Minibinder variants against H-NS

The target is the DNA-binding protein H-NS from Roseobacteraceae.

Target sequence: MAKVDLKSLSLAELKSLKLRVEKAIDRHDKKQKTQALAAIKAKAKELGFSLDELTGKATSEPKAAAKKPAKAAYRHPDDASKTWAGRGARPLWLKDALASGKTLEDFKV

Starting binder sequence: SLDEELDEAIEILPELIEVTRRHGGPEAHRLAIFFAMLWVRITRRDERRRGRPTPAGAEARAMLALLLQ

Computed backbone of the complex, before any changes:
Amino acid sequence: MAKVDLKSLSLAELKSLKLRVEKAIDRHDKKQKTQALAAIKAKAKELGFSLDELTGKATSEPKAAAKKPAKAAYRHPDDASKTWAGRGARPLWLKDALASGKTLEDFKV
Amino acid sequence: SLDEELDEAIEILPELIEVTRRHGGPEAHRLAIFFAMLWVRITRRDERRRGRPTPAGAEARAMLALLLQ
């Protein structure tokens, strides 16, 4: 197959190429987003969370993962739904408790 | 392979941008910017795969910056 001579491309042909490339990029980004979302859902399920709560299907705290307490290293004594796995960003309830003089040992499951 | 495809795309984009620019006028300028943005996108993917900046990536970013001034 002979290569297209780039130097001979008219402005109209370049506009047409741009439109074709835009469509290809959109299809690729859409596919990549779908694949990334599927991977995130799989990882969330492995960790005991429901992705529905993370994607805005749920209107409140990630309550659907409440039946998987083995994933939590720490739990708020007053609210069993307030948990933390011991890694990542600390939730606000834990940050507030530490500021008030409590220690991480006070919440250890 | 993927490395060959990236290298091939990186090679044609500088010429495609120059051909587009030489048409002149605001429409050609916008098209050149589009292709320069594409060039930056492709080279950044290559840089992520390699784990380091590349000369082609630096050229792509410099071309886009020139077109945007």

All structures and outcomes here are computed predictions, not measurements, and real binding may differ.

Trial 1. What do F34D and I42A do in the binder's second helix, where the old residues' contacts are unknown because the starting design cannot be placed reliably on the target? Result: The variant scores far above the start and becomes the incumbent, the design that further edits build on. D34 forms a salt bridge with target K18, and A42 rests against target I25. A complementary charge and a smaller side chain may help the helix settle, but their effects cannot be separated.

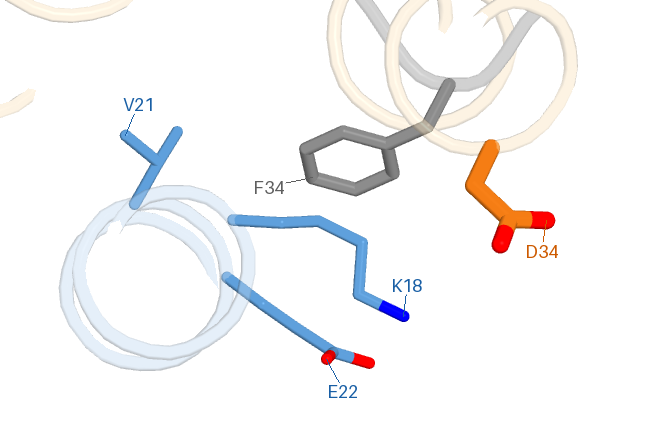
F34D beside target K18, V21 and E22, with the old side chain gray, the new one orange and target residues blue. Only one of the repeated predictions is pictured each time, with dashes for its possible hydrogen bonds; the description keeps to bonds found in a majority of the models.

Trial 2. Binder L6, in the first helix, lies against target H28; how does L6F fare? Result: It scores above the incumbent and is carried forward. F6 reaches both H28 and I25 of the target, so the ring may cover this patch more fully. Contacts also shift elsewhere: binder D3 gains a salt bridge with target K31, while binder R41 loses one with target E22.

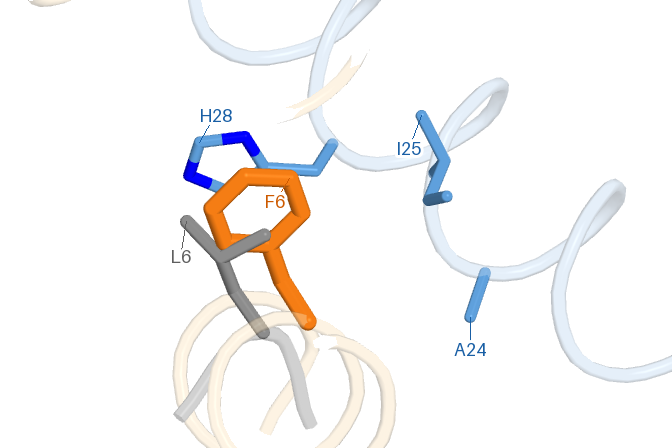
L6F with target A24, I25 and H28.

Trial 3. What follows from A28I, at a second-helix alanine that touches target L11? Result: The design scores far below the incumbent and has no dependable placement. The likely reason is that the space beside target L11 is too tight for a bulky, branched isoleucine.

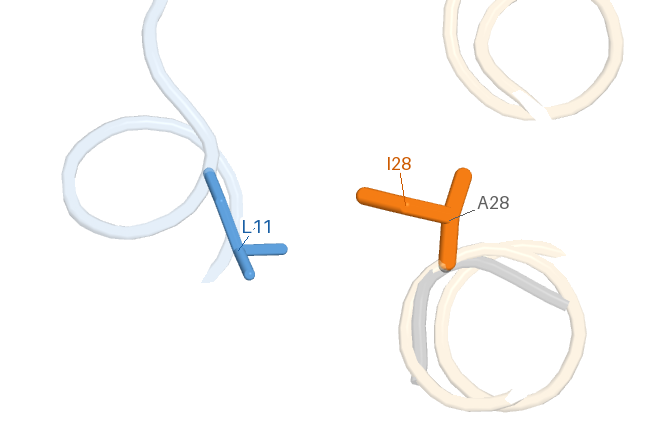
A28I next to target L11.

Trial 4. How do E5H, D34P and R45H fare together, when binder E5 forms a salt bridge with target R27, and binder D34 and R45 touch target K18 and Q32, respectively? Result: They score far below the incumbent, leaving the binder's position uncertain. Proline is a plausible cause, since it interrupts backbone hydrogen bonding within a helix, but the histidines may contribute.

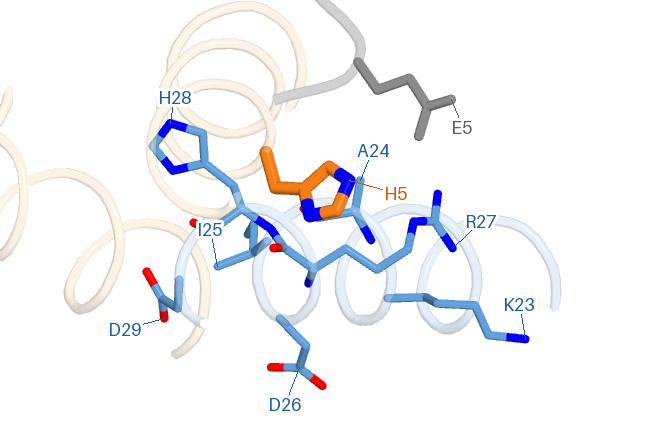
E5H near target A24, R27 and H28, with the variant laid onto the earlier design's pose.

Trial 5. In the first helix, binder E5 pairs with target R27 and binder A9 touches target V21; what happens with E5V and A9R? Result: This pair scores below the incumbent. Neither new residue holds a steady target contact, and binder L2 and I12 lose contacts too. Removing the salt bridge, or putting a long charged chain by a nonpolar patch, may loosen this helix.

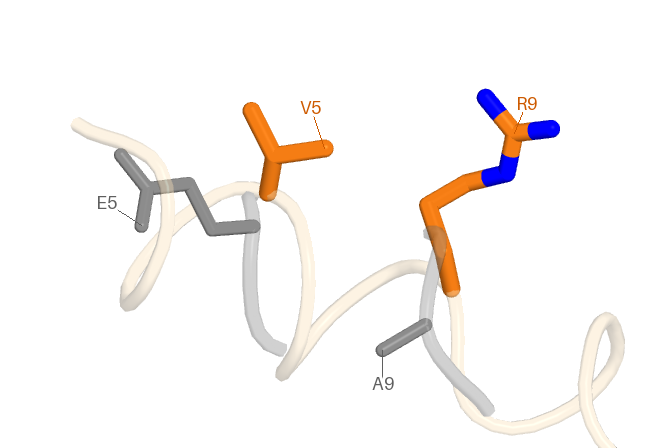
E5V and A9R, with the old binder laid onto the new pose and no target residue near enough to draw.

Trial 6. Binder D3 forms a salt bridge with target K31, binder T20 grazes target L11 and L14, and binder D34 meets target K18. What comes of D3H, T20W and D34E? Result: The combination scores far below the incumbent, and no reliable complex emerges. The lost charge at position 3 or tryptophan's bulk could be responsible, though no edit is isolated.

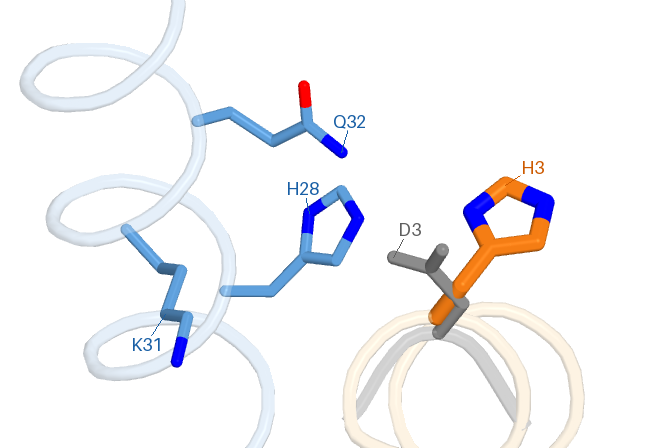
D3H with target H28, K31 and Q32.

Trial 7. What about E5W, I12F and V19F, where binder E5 pairs with target R27, binder I12 touches target L6, and binder V19 contacts target L6, K7 and L14? Result: Together they score far below the incumbent. W5 and F12 instead touch target M1 and K3, respectively, and F19 loses target L14. Binder A9 and L13 also leave target V21, suggesting that the rings push the first helix out of place.

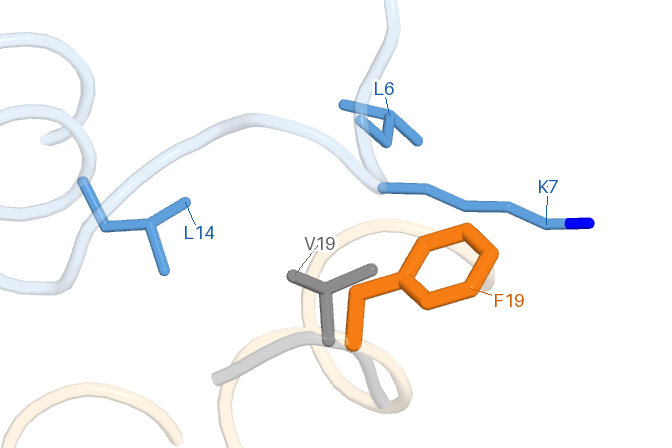
V19F with target L6, K7 and L14.

Trial 8. Binder E27, in the second helix, lies against target L11 and forms a salt bridge with target K15; what does E27Y do? Result: It scores about level with the incumbent and is not kept. Y27 retains only the contact with target L11, so the salt bridge appears dispensable, unless the ring compensates for it.

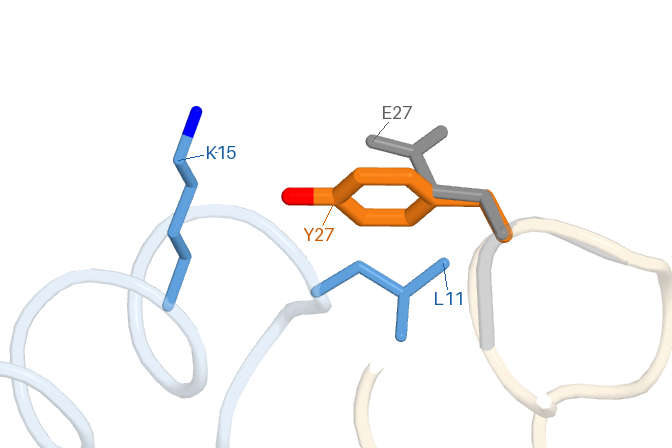
E27Y beside target L11 and K15.

Trial 9. How does the design respond to R41D, at a second-helix arginine that forms a salt bridge with target D26? Result: The edit scores below the incumbent. D41 only brushes target I25, and the bridge is gone. A short, negative side chain probably suits the target's acidic E22, D26 and D29 poorly.

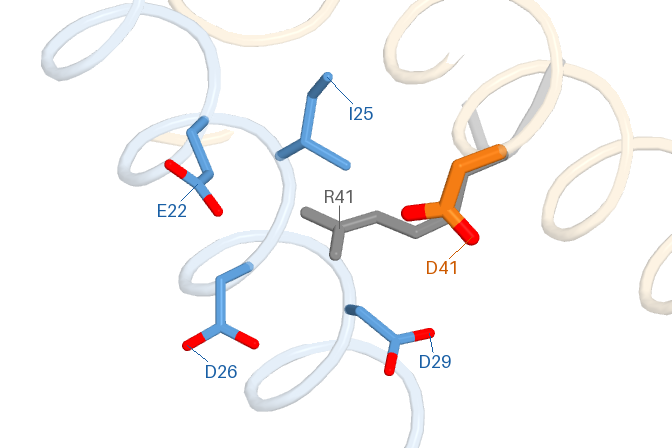
R41D with target E22, I25, D26 and D29.

Trial 10. What if E5D shortens the binder side chain that pairs with target R27? Result: The score is essentially unchanged, and the incumbent stays. D5 keeps the salt bridge, although binder L2 loses target K31 and binder I12 loses target L6. Either acid seems able to reach the flexible arginine.

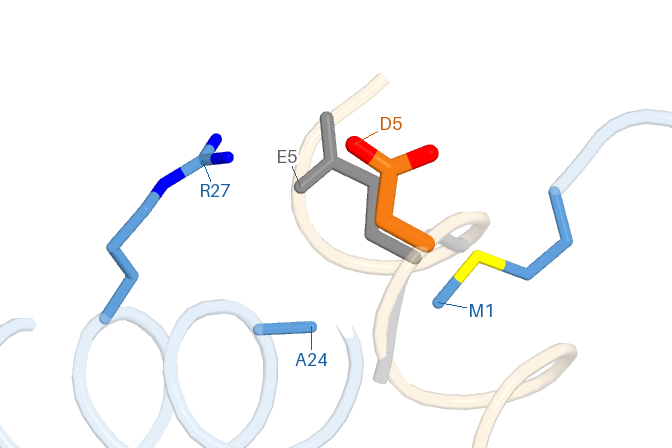
E5D with target M1, A24 and R27.

Trial 11. Binder F6 contacts target I25 and H28, binder L16 contacts target L6 and L17, and binder V19 contacts target L6, K7 and L14. Where do F6H, L16M and V19S leave the design? Result: It scores below the incumbent. H6 keeps the same partners, M16 lies on target L17 and V21, and S19 hydrogen-bonds to the backbone of target L6. Reduced nonpolar packing around target L6 may be the cost, though the three edits are not separated.

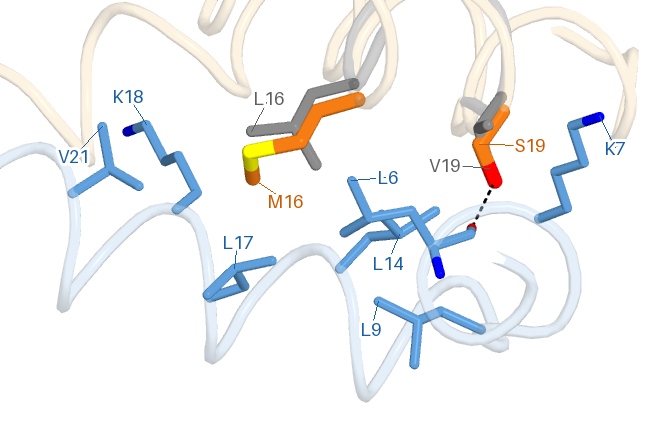
L16M and V19S among target L6, K7, L14, L17 and V21.

Trial 12. Binder R45, late in the second helix, rests on target Q32; what is the effect of R45L? Result: The variant scores above the incumbent and replaces it. L45 sits against target D29 and Q32, with a backbone hydrogen bond to the latter. Binder E5, F35 and R41 gain contacts with target A24, L14 and I25, respectively, while binder A9 and L38 lose target V21 and K18. A compact nonpolar side chain may seat this end of the helix more snugly.

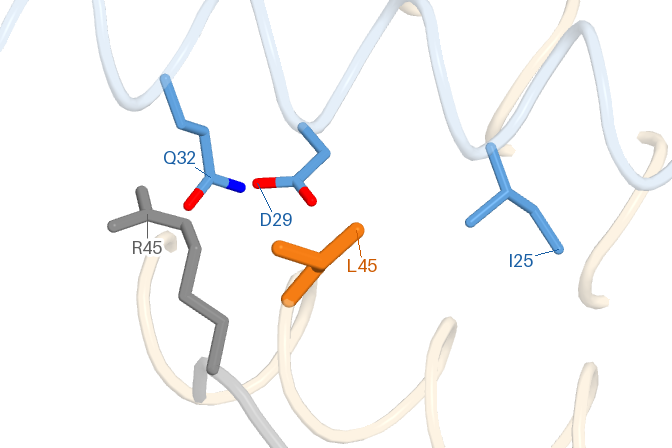
R45L with target I25, D29 and Q32.

Trial 13. How do F35L and R48N compare, given that binder F35 lies on target L14 and K18 and binder R48 just grazes target Q32? Result: They score roughly even with the incumbent and are not retained. L35 touches only target K18, binder H23 picks up target L14, and binder D34 loses its salt bridge. Neither the ring nor that bridge seems essential in this setting.

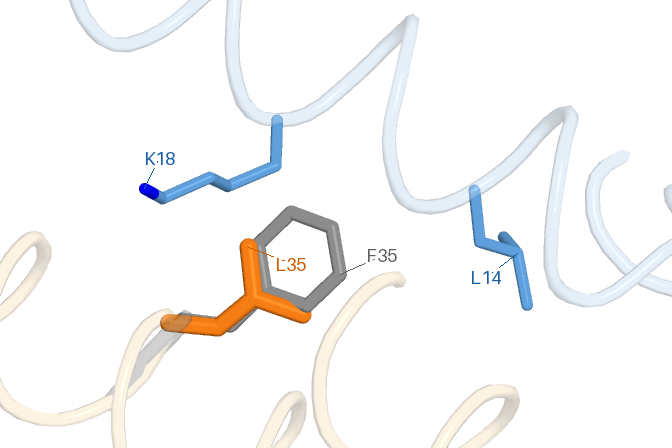
F35L beside target L14 and K18.

Trial 14. Binder A28 touches target L11, binder L38 meets target E22 and I25, and binder L45 meets target D29 and Q32. What do A28V, L38N and L45N bring? Result: The trio scores below the incumbent. N38 hydrogen-bonds to target E22, and N45 to target H28, D29 and Q32, but V28 hardly reaches target L11, and binder H23 and E27 lose it. Valine may disturb that close fit, and the new hydrogen bonds may not repay the cost of taking polar groups out of water.

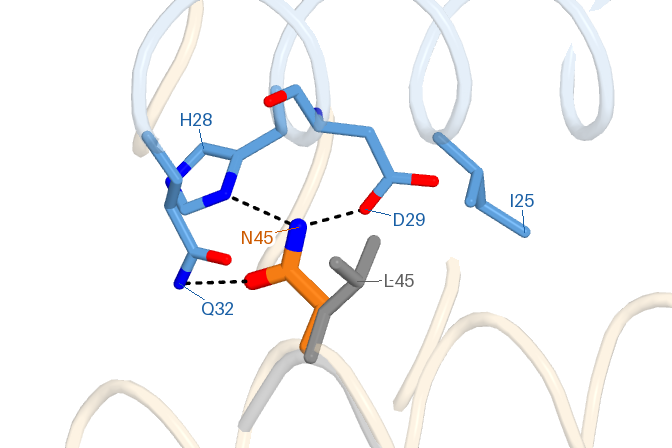
L45N with target I25, H28, D29 and Q32.

Trial 15. What happens with L13P and L31N, when binder L13 rests on target V21 and binder L31 sits among target L14, K15 and K18? Result: The design scores far below the incumbent and cannot be positioned with confidence. Proline may distort the first helix, and asparagine may remove a nonpolar anchor from the second; either could suffice.

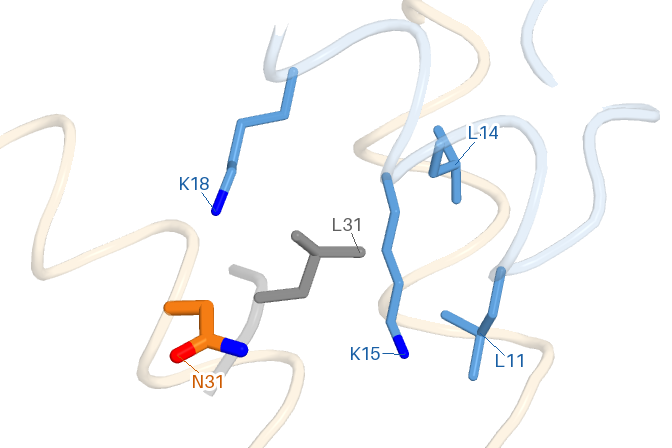
L31N near target L11, L14, K15 and K18, with the variant laid onto the earlier design's pose.

Trial 16. Binder L2, at the start of the first helix, leans on target R27 and K31; how does L2Q do? Result: It scores on a par with the incumbent, which remains. Q2 makes only glancing contact with target R27, H28 and K31, suggesting that the leucine's packing adds little.

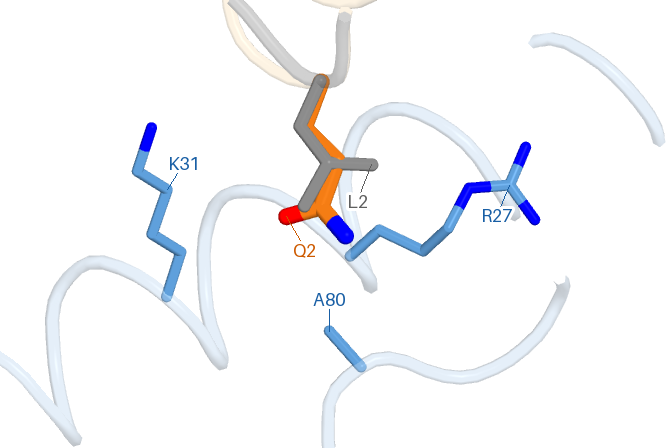
L2Q with target R27, K31 and A80.

Trial 17. What is the outcome of D34E and L45Y, where binder D34 pairs with target K18 and binder L45 contacts target D29 and Q32? Result: The pair scores below the incumbent. E34 preserves the salt bridge, while Y45 touches target H28 and hydrogen-bonds to target Q32. Binder R41 loses its bridge to target D29, so the larger ring may be shifting this end of the helix.

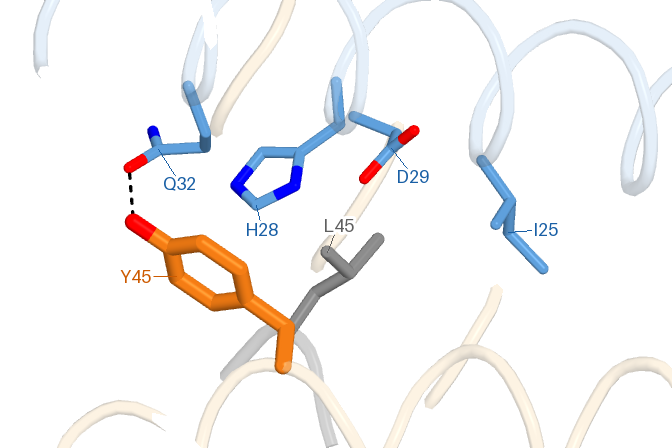
L45Y with target I25, H28, D29 and Q32.

Trial 18. And if D34E, opposite target K18, comes with L2P, replacing the leucine on target R27 and K31? Result: This variant scores about the same as the incumbent and is set aside. E34 again bridges to target K18, P2 touches target K31, and binder L45 loses target Q32. Proline is probably tolerated because it sits at the very start of a helix. Glutamate also looks acceptable, which points to tyrosine as the likelier problem in trial 17.

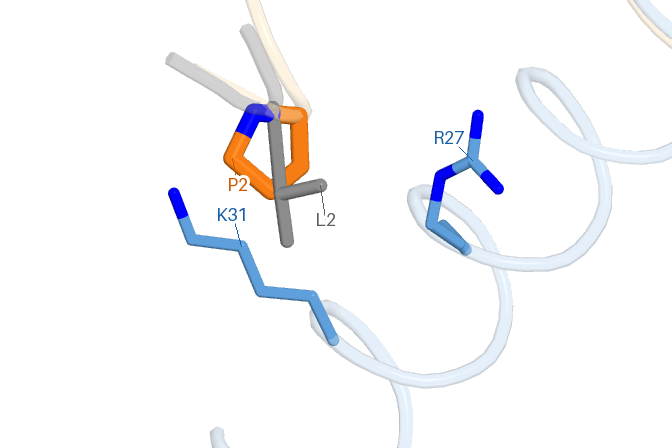
L2P beside target R27 and K31.

Trial 19. Binder L2 contacts target R27 and K31, binder F6 contacts target I25 and H28, and binder E8 skims target M1. How do L2S, F6L and E8R fare? Result: The variant scores above the incumbent and takes its place. Binder S2 and L6 both touch target H28, and R8 settles against target M1. The contacts do not clearly explain the gain, and no single edit can be credited. Since F6L reverses trial 2, the ring appears unnecessary alongside these two edits.

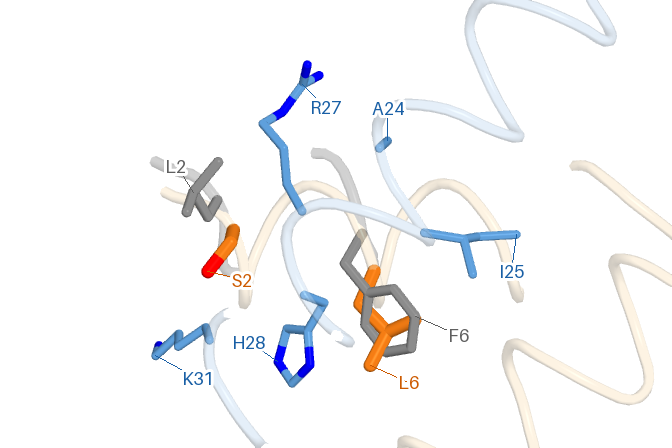
L2S and F6L with target A24, I25, R27, H28 and K31.

The best design overall comes from trial 19. It carries L2S, E8R, F34D, I42A and R45L, scores far above the start and has a confidently predicted interface.

Final binder sequence: SSDEELDRAIEILPELIEVTRRHGGPEAHRLAIDFAMLWVRATRLDERRRGRPTPAGAEARAMLALLLQ

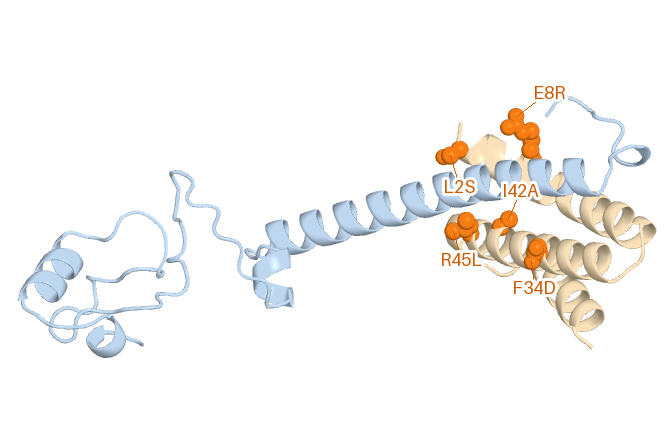
The whole final complex, with the target pale blue, the binder pale orange and side chains that differ from the start as orange spheres.

Against this target, the predictions favor two helices that cover the nonpolar strip formed by target L6, L11, L14, L17, V21 and I25. Binder I12, L13, L16, V19, L31 and L38 supply medium-sized nonpolar side chains, and position 35 appears to accept phenylalanine or leucine. Alanine suits the close approach at binder position 28, and possibly at 9 and 42, which change only alongside other edits. Leucine is the preferred residue of those tried at binder position 45, against target D29 and Q32.

Around that strip, the predictions favor complementary charges: arginine at binder position 41 facing target D26 and D29, and either acid at binder positions 5 and 34 facing target R27 and K18. Binder positions 2 and 27 are more forgiving. The clearest things to avoid are bulk at binder position 28 and a negative charge at 41. Combined edits also caution against proline inside either helix, several new aromatic rings along the first helix, and trading nonpolar packing for hydrogen bonds.